Designing an antibody Fv against methylglyoxal synthase

The target is bacterial methylglyoxal synthase: MARIGLVAHDDKKDELVAWAKLNRDKLALHELWGTGTSGGRVTDGTGLPVTRLLSGPLGGDAQLGAMIAEGRLDALIFFQDPLTAMPHDVDIKSLTRLATLYNILLAPNHRTADAVLSVL

The starting Fv, numbered sequentially along each chain, is: VH: EVQLVESGGGLVQPGGSLRLSCAASGFDFDFYYMNWVRQAPGKGLEWVGQIENKAKSYTTHYAESVKGRFTISRDDSKNSLYLQMNSLKTEDTAVYYCARSSMVPSMGMNYWGQGTTVTVSS VL: DIVMTQTPLSLSVTPGQPASISCKSSQSLLNPNGFISLNWVLQKPGQSPQRLIYEASNRDSGVPDRFSGSGSGTDFTLKISRVEAEDVGVYYCMQTLRPTTFGQGTKLEIK

This is the structural model for those sequences.
């Protein structure tokens, strides 16, 4: 059982949900947290219980960062859009830095997320 | 993909009973909450009730207008939702929809069936 | 029960023009966790209802960006920036603090 954070930029939320549907049985074995909209979308599309943090614009990325820094997260699934970012999108630099500093698994796309899930 | 198919509607006299079914496919039925919503001819939508999932002990909730007369149940092994309607009144005449929702109430009902018609008249 | 009041009850709009629908709740729809239990539902002619907007402002998957929802507390608005023929139907606001209640509906027609 691992503690997994789920977050996606706005235009990657559909991909995150699709990935979660494909991996629902594996994800059901773990404790799941998500930013407000990402977490809600995953539960809406899969029925998996996801603990919803604040939305990204309201500080959900800071809550995820705090979990990483406090050793309360084992993996971060963070589907990123490198081409466009909305003003309310989660800051890639901040979370990536914390995931690196505290040595947690980080998946920026679905292929990496598959690999991360396979070792948990 | 996600499908919800209602059945069991028909013509019934006041005071009678009728049982509606909703067959679900294309999703993990046992993870979701399920709802019944009705629409009287020429009228708006009215929520009838909800049944929660196994993790919430299948707790049911009803609109005041149907409490004591209607019973919602589900059979997760058959991916089926049911509405038992007793002591039917003419004002229960409506199209009845089943609708899926998650345990996140703020996101509402994300899929709706095509509906089944119940007519209560002499 | 929370009363949901929609205005107007009917709209006739020339294609390409904007439309706006107001929804007012008798109580705040803000949850303690900061999310708003306000949805917009569209029922096209001869069809079952479908979710359009959830949590006041989030478009459902596949909903065009000409639809936008806004508001907080008790006052909510659905806007269509440029109405198209496919937008015809009845729009309901719906609150999901139990028991769920709907507004009366707003019928949108093309002029």
């Amino acid at each position: 059982m691992a503690r997994i954070g789920l977050v996606a930029h706005d235009d990657k939320k559909d991909e995150l949900v699709a990935w979660a549907k494909l991996n629902r049985d594996k994800l059901a074995l773990h404790e799941l947290w998500g930013t407000g909209t990402s977490g809600g979308r995953v539960t809406d599309g899969t029925g998996l219980p996801v603990t919803r943090l604040l939305s990204g614009p309201l500080g959900g990325d800071a809550q995820l960062g705090a979990m990483i820094a406090e050793g309360r997260l084992d993996a971060l699934i963070f589907f990123q859009d490198p081409l466009t970012a909305m003003p309310h999108d989660v800051d890639i630099k901040s979370l990536t830095r914390l995931a690196t500093l505290y040595n947690i698994l980080l998946a920026p796309n679905h292929r990496t997320a598959d690999a991360v899930l396979s070792v948990l | 993909e996600v499908q919800l198919v209602e059945s069991g509607g028909g013509l019934v006299q006041p005071g009678g009973s009728l049982r509606l079914s909703c067959a679900a496919s294309g999703f993990d039925f046992d993870f979701y909450y399920m709802n019944w919503v009705r629409q009287a001819p020429g009228k708006g939508l009215e929520w009838v009730g909800q049944i929660e999932n196994k993790a919430k002990s299948y707790t049911t909730h009803y609109a005041e207008s149907v409490k004591g007369r209607f019973t919602i149940s589900r059979d997760d092994s058959k991916n089926s939702l049911y509405l038992q309607m007793n002591s039917l009144k003419t004002e229960d005449t409506a199209v009845y929809y089943c609708a899926r929702s998650s345990m996140v109430p703020s996101m509402g009902m994300n899929y709706w069936g095509q509906g089944t018609t119940v007519t209560v008249s002499s | 029960d929370i009363v949901m009041t929609q205005t107007p009850l009917s709209l006739s709009v020339t294609p390409g023009q904007p439309a706006s629908i107001s929804c007012k709740s008798s109580q705040s729809l803000l949850n303690p966790n900061g999310f708003i239990s306000l949805n917009w539902v569209l029922q096209k002619p001869g069809q079952s209802p479908q979710r359009l907007i959830y949590e006041a402002s989030n478009r459902d998957s596949g909903v065009p960006d000409r639809f936008s929802g806004s508001g907080s507390g008790t006052d909510f608005t659905l806007k269509i920036s440029r109405v198209e023929a496919e937008d015809v139907g009845v729009y309901y606001c719906m609150q999901t603090l139990r028991p769920t209640t709907f507004g009366q509906g707003t019928k949108l027609e093309i002029k």

All structures and effects on binding described here are computational predictions, and none has been measured.

The first step is VH Y32→F, in CDR-H1, and predicted binding goes up sharply. The tyrosine hydrogen-bonds to the target backbone from D44 to G47 and rests against target T46 and G47. Phenylalanine keeps the ring, gives up those hydrogen bonds and lies against target G45, T46 and G47. Nearby, VH D30 gains a salt bridge to target R24. Glycines leave the backbone exposed as a surface for a flat ring, and a plausible reading is that the ring settles there better without a hydroxyl to accommodate. This variant becomes the parent sequence, the best design so far and the base for the next substitution.

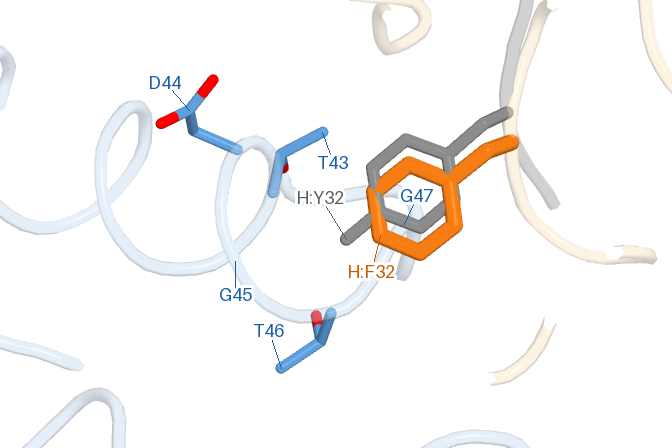
VH Y32→F beside target T43 to G47, with the old side chain in gray, the new one in orange and the target residues in blue. Each close-up shows one of several predicted models, with close polar atoms joined by dashes; the description keeps to bonds found in a majority of the models.

Introduced into CDR-L2, VL N58→R gives a lower predicted affinity than the parent sequence. The asparagine has no lasting contact with the target, whereas the arginine reaches target T37, touching it and forming a hydrogen bond. The contacts alone do not explain the loss, although fixing a long, charged side chain in place may cost more than this bond returns. VL N58 stays.

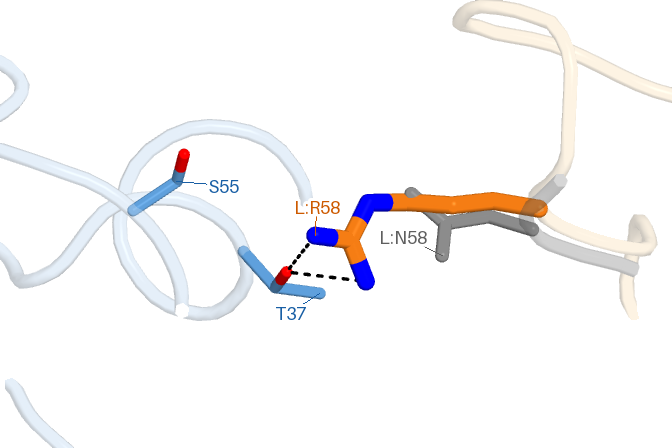
VL N58→R with target T37 and S55.

The next mutant is VH R100→T, in CDR-H3, and its modelled binding is greatly diminished. The arginine hydrogen-bonds to the backbone of target D44, and with threonine the Fv can no longer be placed reliably on the target. Threonine can also donate a hydrogen bond, but it is probably far too short to span the same distance. The parent sequence keeps its arginine.

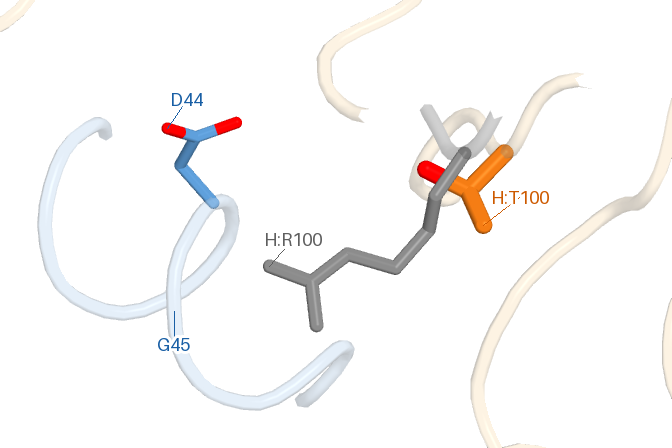
VH R100→T with target D44 and G45.

For the variant combining VH F31→W, VH F32→R and VH S102→L, predicted affinity sinks far below that of the parent sequence. Before the change, VH F31 lies against target R24, A28, G47 and L48, VH F32 covers target G45 to G47, and VH S102 touches target T43. Afterwards, no dependable binding arrangement emerges. The step enlarges two side chains and replaces a ring with a charge, and any of these could spoil the fit. None can be singled out, and all three are dropped.

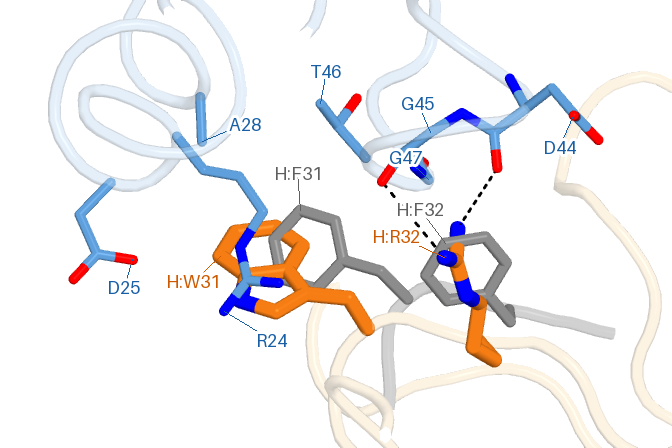
VH F31→W and VH F32→R with target R24, D25, A28 and D44 to G47.

With VH M103→W, VL N33→I and VL F35→I together, computed binding goes down steeply. In the parent sequence, VH M103 rests on target P49, VL F35 sits against target G36 and R52, and VL N33 makes no persistent contact. The variant's position on the target is too uncertain for new contacts to be read. Both contacting residues remain hydrophobic, so shape may be the difficulty: tryptophan is bulkier and stiffer than methionine, and isoleucine lacks the flat face of phenylalanine. The parent sequence is unchanged.

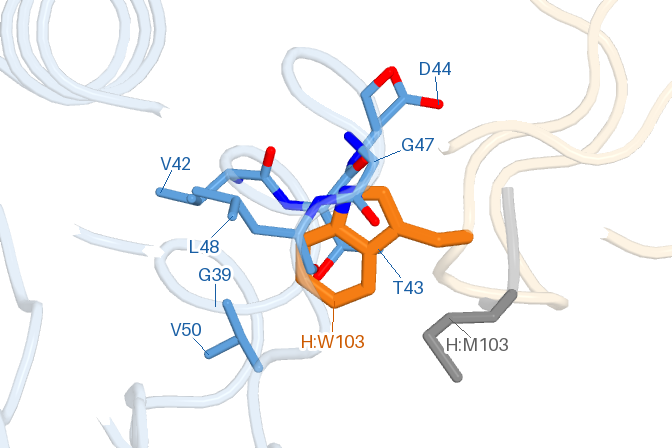
VH M103→W, laid onto the pose of the parent sequence, with target G39, V42, T43, D44, G47, L48 and V50.

Introduced as a set, VH F31→Q, VH F32→Q and VL N33→Y leave the expected affinity badly compromised. The two VH rings normally cover target R24, A28 and the stretch from G45 to L48, while VL N33 has no steady partner. No convincing complex is found for the variant. Flexible, polar glutamines are plausibly poor replacements for rings on this surface, though the new VL tyrosine may contribute to the loss. The set is discarded.

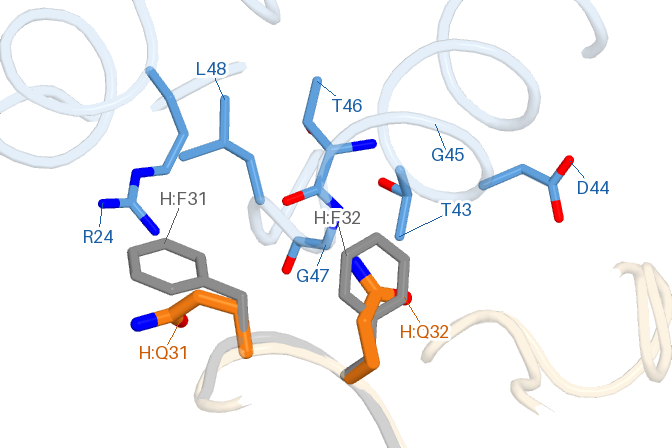
VH F31→Q and VH F32→Q, laid onto the pose of the parent sequence, with target R24 and T43 to L48.

In the single mutant VH S102→R, predicted binding is severely diminished. The small serine in CDR-H3 sits against target T43, and with arginine there the Fv has no well-defined placement. The likely problem is room, since a space beside a helix that suits serine need not hold a long, charged side chain. Serine is retained.

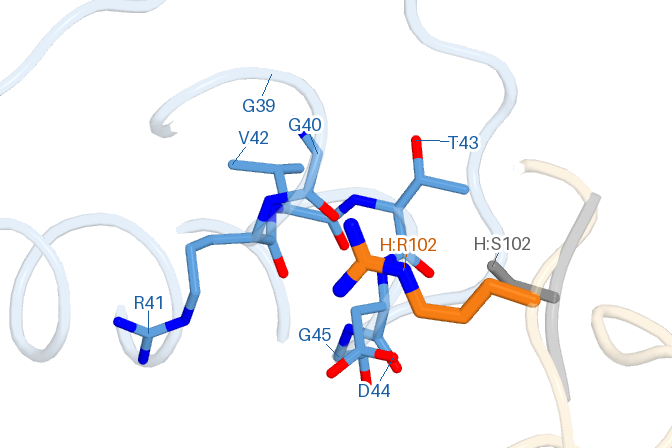
VH S102→R, laid onto the pose of the parent sequence, with target G39 to G45.

The variant with VH F32→Q, VH S102→N and VL N33→L has a computed affinity far below that of the parent sequence. It removes the ring from target G45 to G47, enlarges the residue next to target T43 and alters a VL position with no regular contact. The resulting complex is too uncertain to describe. VH F32→Q has now appeared in two unfavorable combinations, which makes it a suspect without isolating its effect. None of these substitutions is kept.

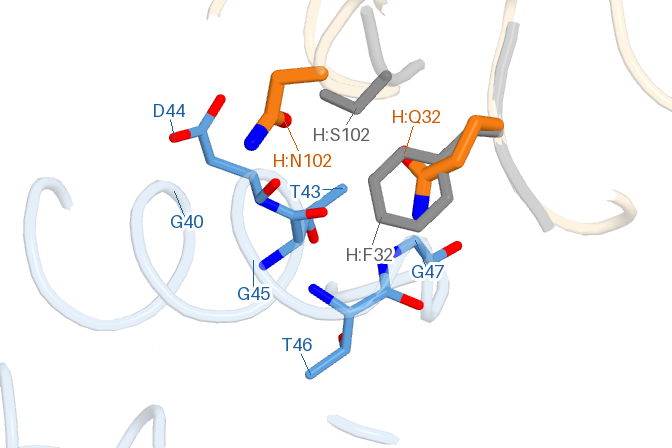
VH F32→Q and VH S102→N, laid onto the pose of the parent sequence, with target G40 and T43 to G47.

What happens with VL F35→N, in CDR-L1, is that predicted binding falls a long way. Phenylalanine lies against target G36 and R52, whereas asparagine loses the glycine and only grazes the arginine. An aromatic ring offers a broad face to both exposed backbone and an arginine side chain, and a small amide apparently cannot replace that surface. VL F35 remains.

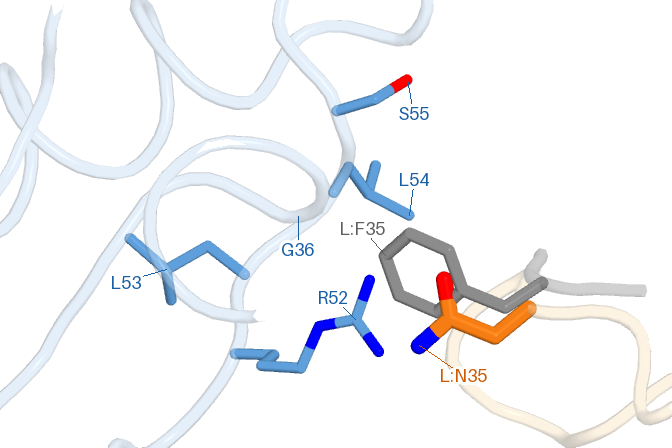
VL F35→N with target G36 and R52 to S55.

Placed at the same position, VL F35→Q gives a modelled affinity that is heavily compromised. The ring that meets target G36 and R52 is gone, and the Fv finds no reliable orientation. Glutamine reaches one methylene farther than asparagine without rescuing the interaction, which suggests that length alone is not what this site needs. The parent sequence stands.

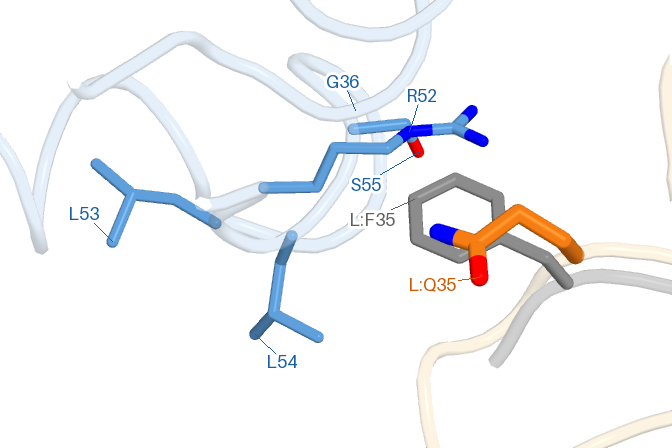
VL F35→Q with target G36 and R52 to S55.

Next comes the mutant VH F32→N, whose computed binding is greatly diminished. Phenylalanine covers target G45, T46 and G47, and with asparagine no trustworthy complex is obtained. Unlike the arginine and glutamine substitutions here, this one is made alone, so the loss belongs to this position. Together with the tyrosine result, it suggests that this patch of backbone rewards a nonpolar ring more than a hydrogen-bonding group. VH F32 is kept.

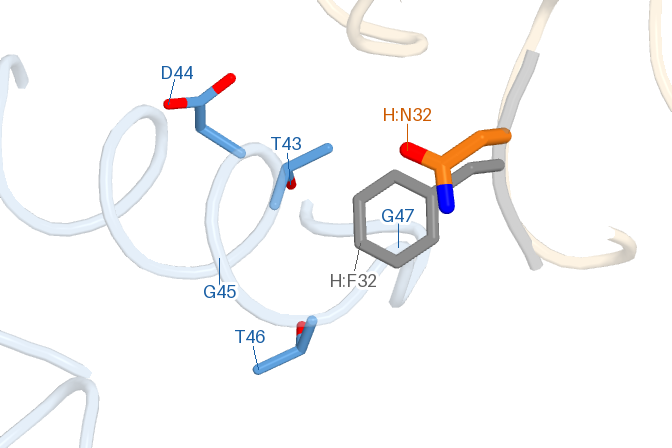
VH F32→N with target T43 to G47.

For the variant carrying VH S106→N, VL G34→N and VL F35→N, expected affinity drops far below that of the parent sequence. Beforehand, VH S106 hydrogen-bonds to target R52, VL F35 touches that same arginine and target G36, and VL G34 has no consistent contact. The variant cannot be positioned with any certainty. VL F35→N is very damaging by itself and could account for the result, so we learn little about the other two substitutions. All three are set aside.

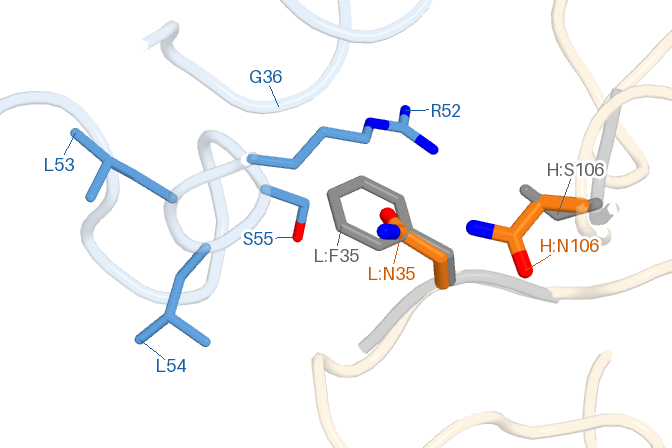
VL F35→N and VH S106→N, laid onto the pose of the parent sequence, with target G36 and R52 to S55.

With VH V104→N, in CDR-H3, predicted binding goes up. Valine touches target T43 and R52, while asparagine keeps only the threonine contact, so the contacts offer no clear reason for the gain. Perhaps a polar side chain is more comfortable than a branched hydrophobic one beside these polar target residues. The substitution joins VH Y32→F in the parent sequence.

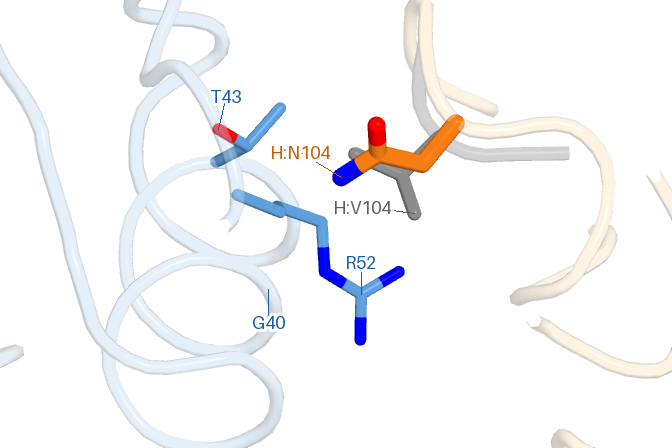
VH V104→N with target G40, T43 and R52.

Introduced together, VH K56→N, VH M107→L and VL N31→D give an improved predicted affinity. In the parent sequence the methionine touches target G40 and D44. Leucine keeps both and adds target T43, while VH S102 loses its own contact with that threonine. Neither VH position 56 nor VL position 31 engages the target steadily, before or after. The branched leucine may fit the helix face more snugly, but the other two substitutions make the Fv more negative, and the credit cannot be divided. All three enter the parent sequence.

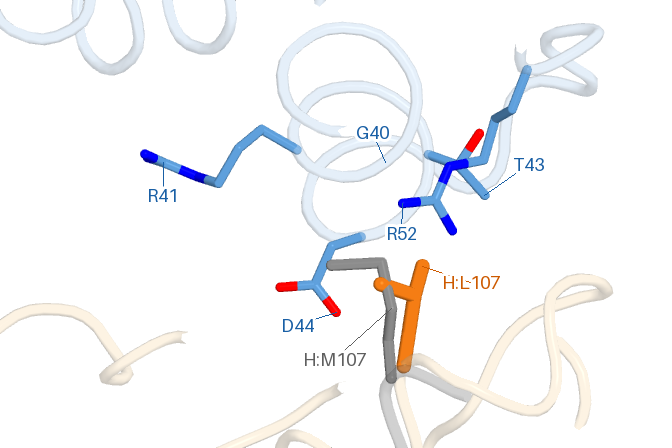
VH M107→L with target G40, R41, T43, D44 and R52.

The variant with VH D28→R, VL F35→M and VL Y54→H has a modelled affinity far below that of this new parent sequence. VH D28 forms a salt bridge with target R24, VL F35 rests on target G36 and R52, and the framework residue VL Y54 just brushes target R41. After the substitutions, no credible binding arrangement remains. Setting arginine opposite arginine could turn attraction into repulsion, and losing the VL F35 ring has been costly before, but neither cause is isolated here. The substitutions are not adopted.

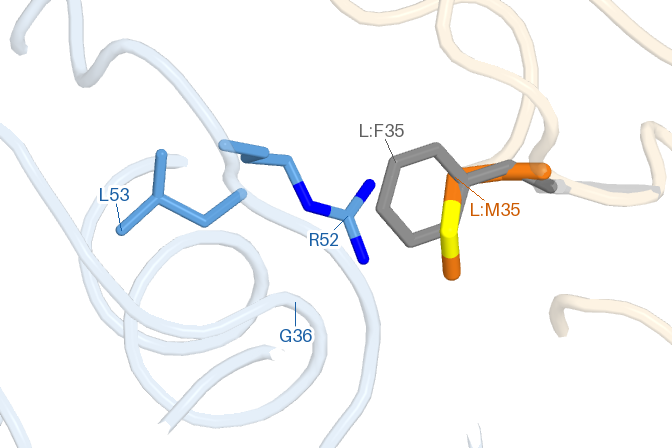
VL F35→M, laid onto the pose of the parent sequence, with target G36, R52 and L53.

The best design overall therefore carries VH Y32→F, VH K56→N, VH V104→N, VH M107→L and VL N31→D. Its interface is modelled with confidence, and it is predicted to bind far better than the starting Fv.

Its sequence is: VH: EVQLVESGGGLVQPGGSLRLSCAASGFDFDFFYMNWVRQAPGKGLEWVGQIENKANSYTTHYAESVKGRFTISRDDSKNSLYLQMNSLKTEDTAVYYCARSSMNPSLGMNYWGQGTTVTVSS VL: DIVMTQTPLSLSVTPGQPASISCKSSQSLLDPNGFISLNWVLQKPGQSPQRLIYEASNRDSGVPDRFSGSGSGTDFTLKISRVEAEDVGVYYCMQTLRPTTFGQGTKLEIK

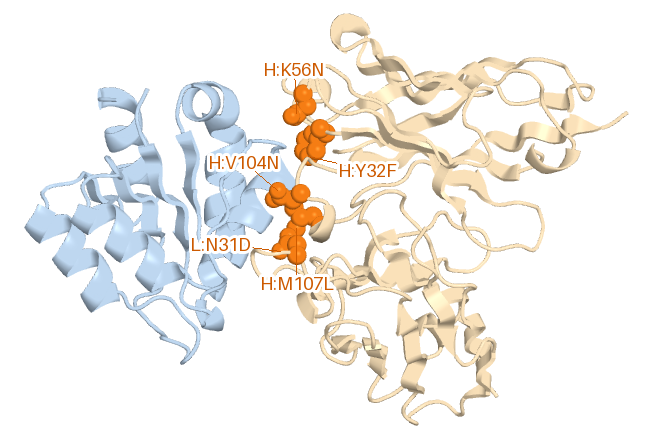
The whole final complex, with the target in pale blue, the Fv in pale orange and the side chains that differ from the start as orange spheres.

Against this target, the predictions favor aromatic rings on two glycine-containing patches. VH F32 lies on target T46 and G47, with VH F31 beside it on target R24, A28, G47 and L48, while VL F35 covers target G36 and R52. Single substitutions support phenylalanine at VH 32, even over tyrosine, and at VL 35. CDR-H3 adds nonpolar contact through VH M103 on target P49 and VH L107 on target G40, T43 and D44, although the leucine is supported only as part of a combination. In the same loop, serine is preferred to arginine at VH 102, and asparagine to valine at VH 104.

The favored design also supplies partners for three charged target residues. Target D44 takes hydrogen bonds from VH R100 and VH N110 and a salt bridge from VL R51, though the like charge of VL D60 sits close by, an untested feature. Target R52 pairs with VL E55 and VH S106, and target R24 with VH D28. The predictions argue against trading the rings at VH 32 or VL 35 for amides, shortening VH R100 to threonine, or placing arginine at VH 102 or VL 58, even where it adds a hydrogen bond.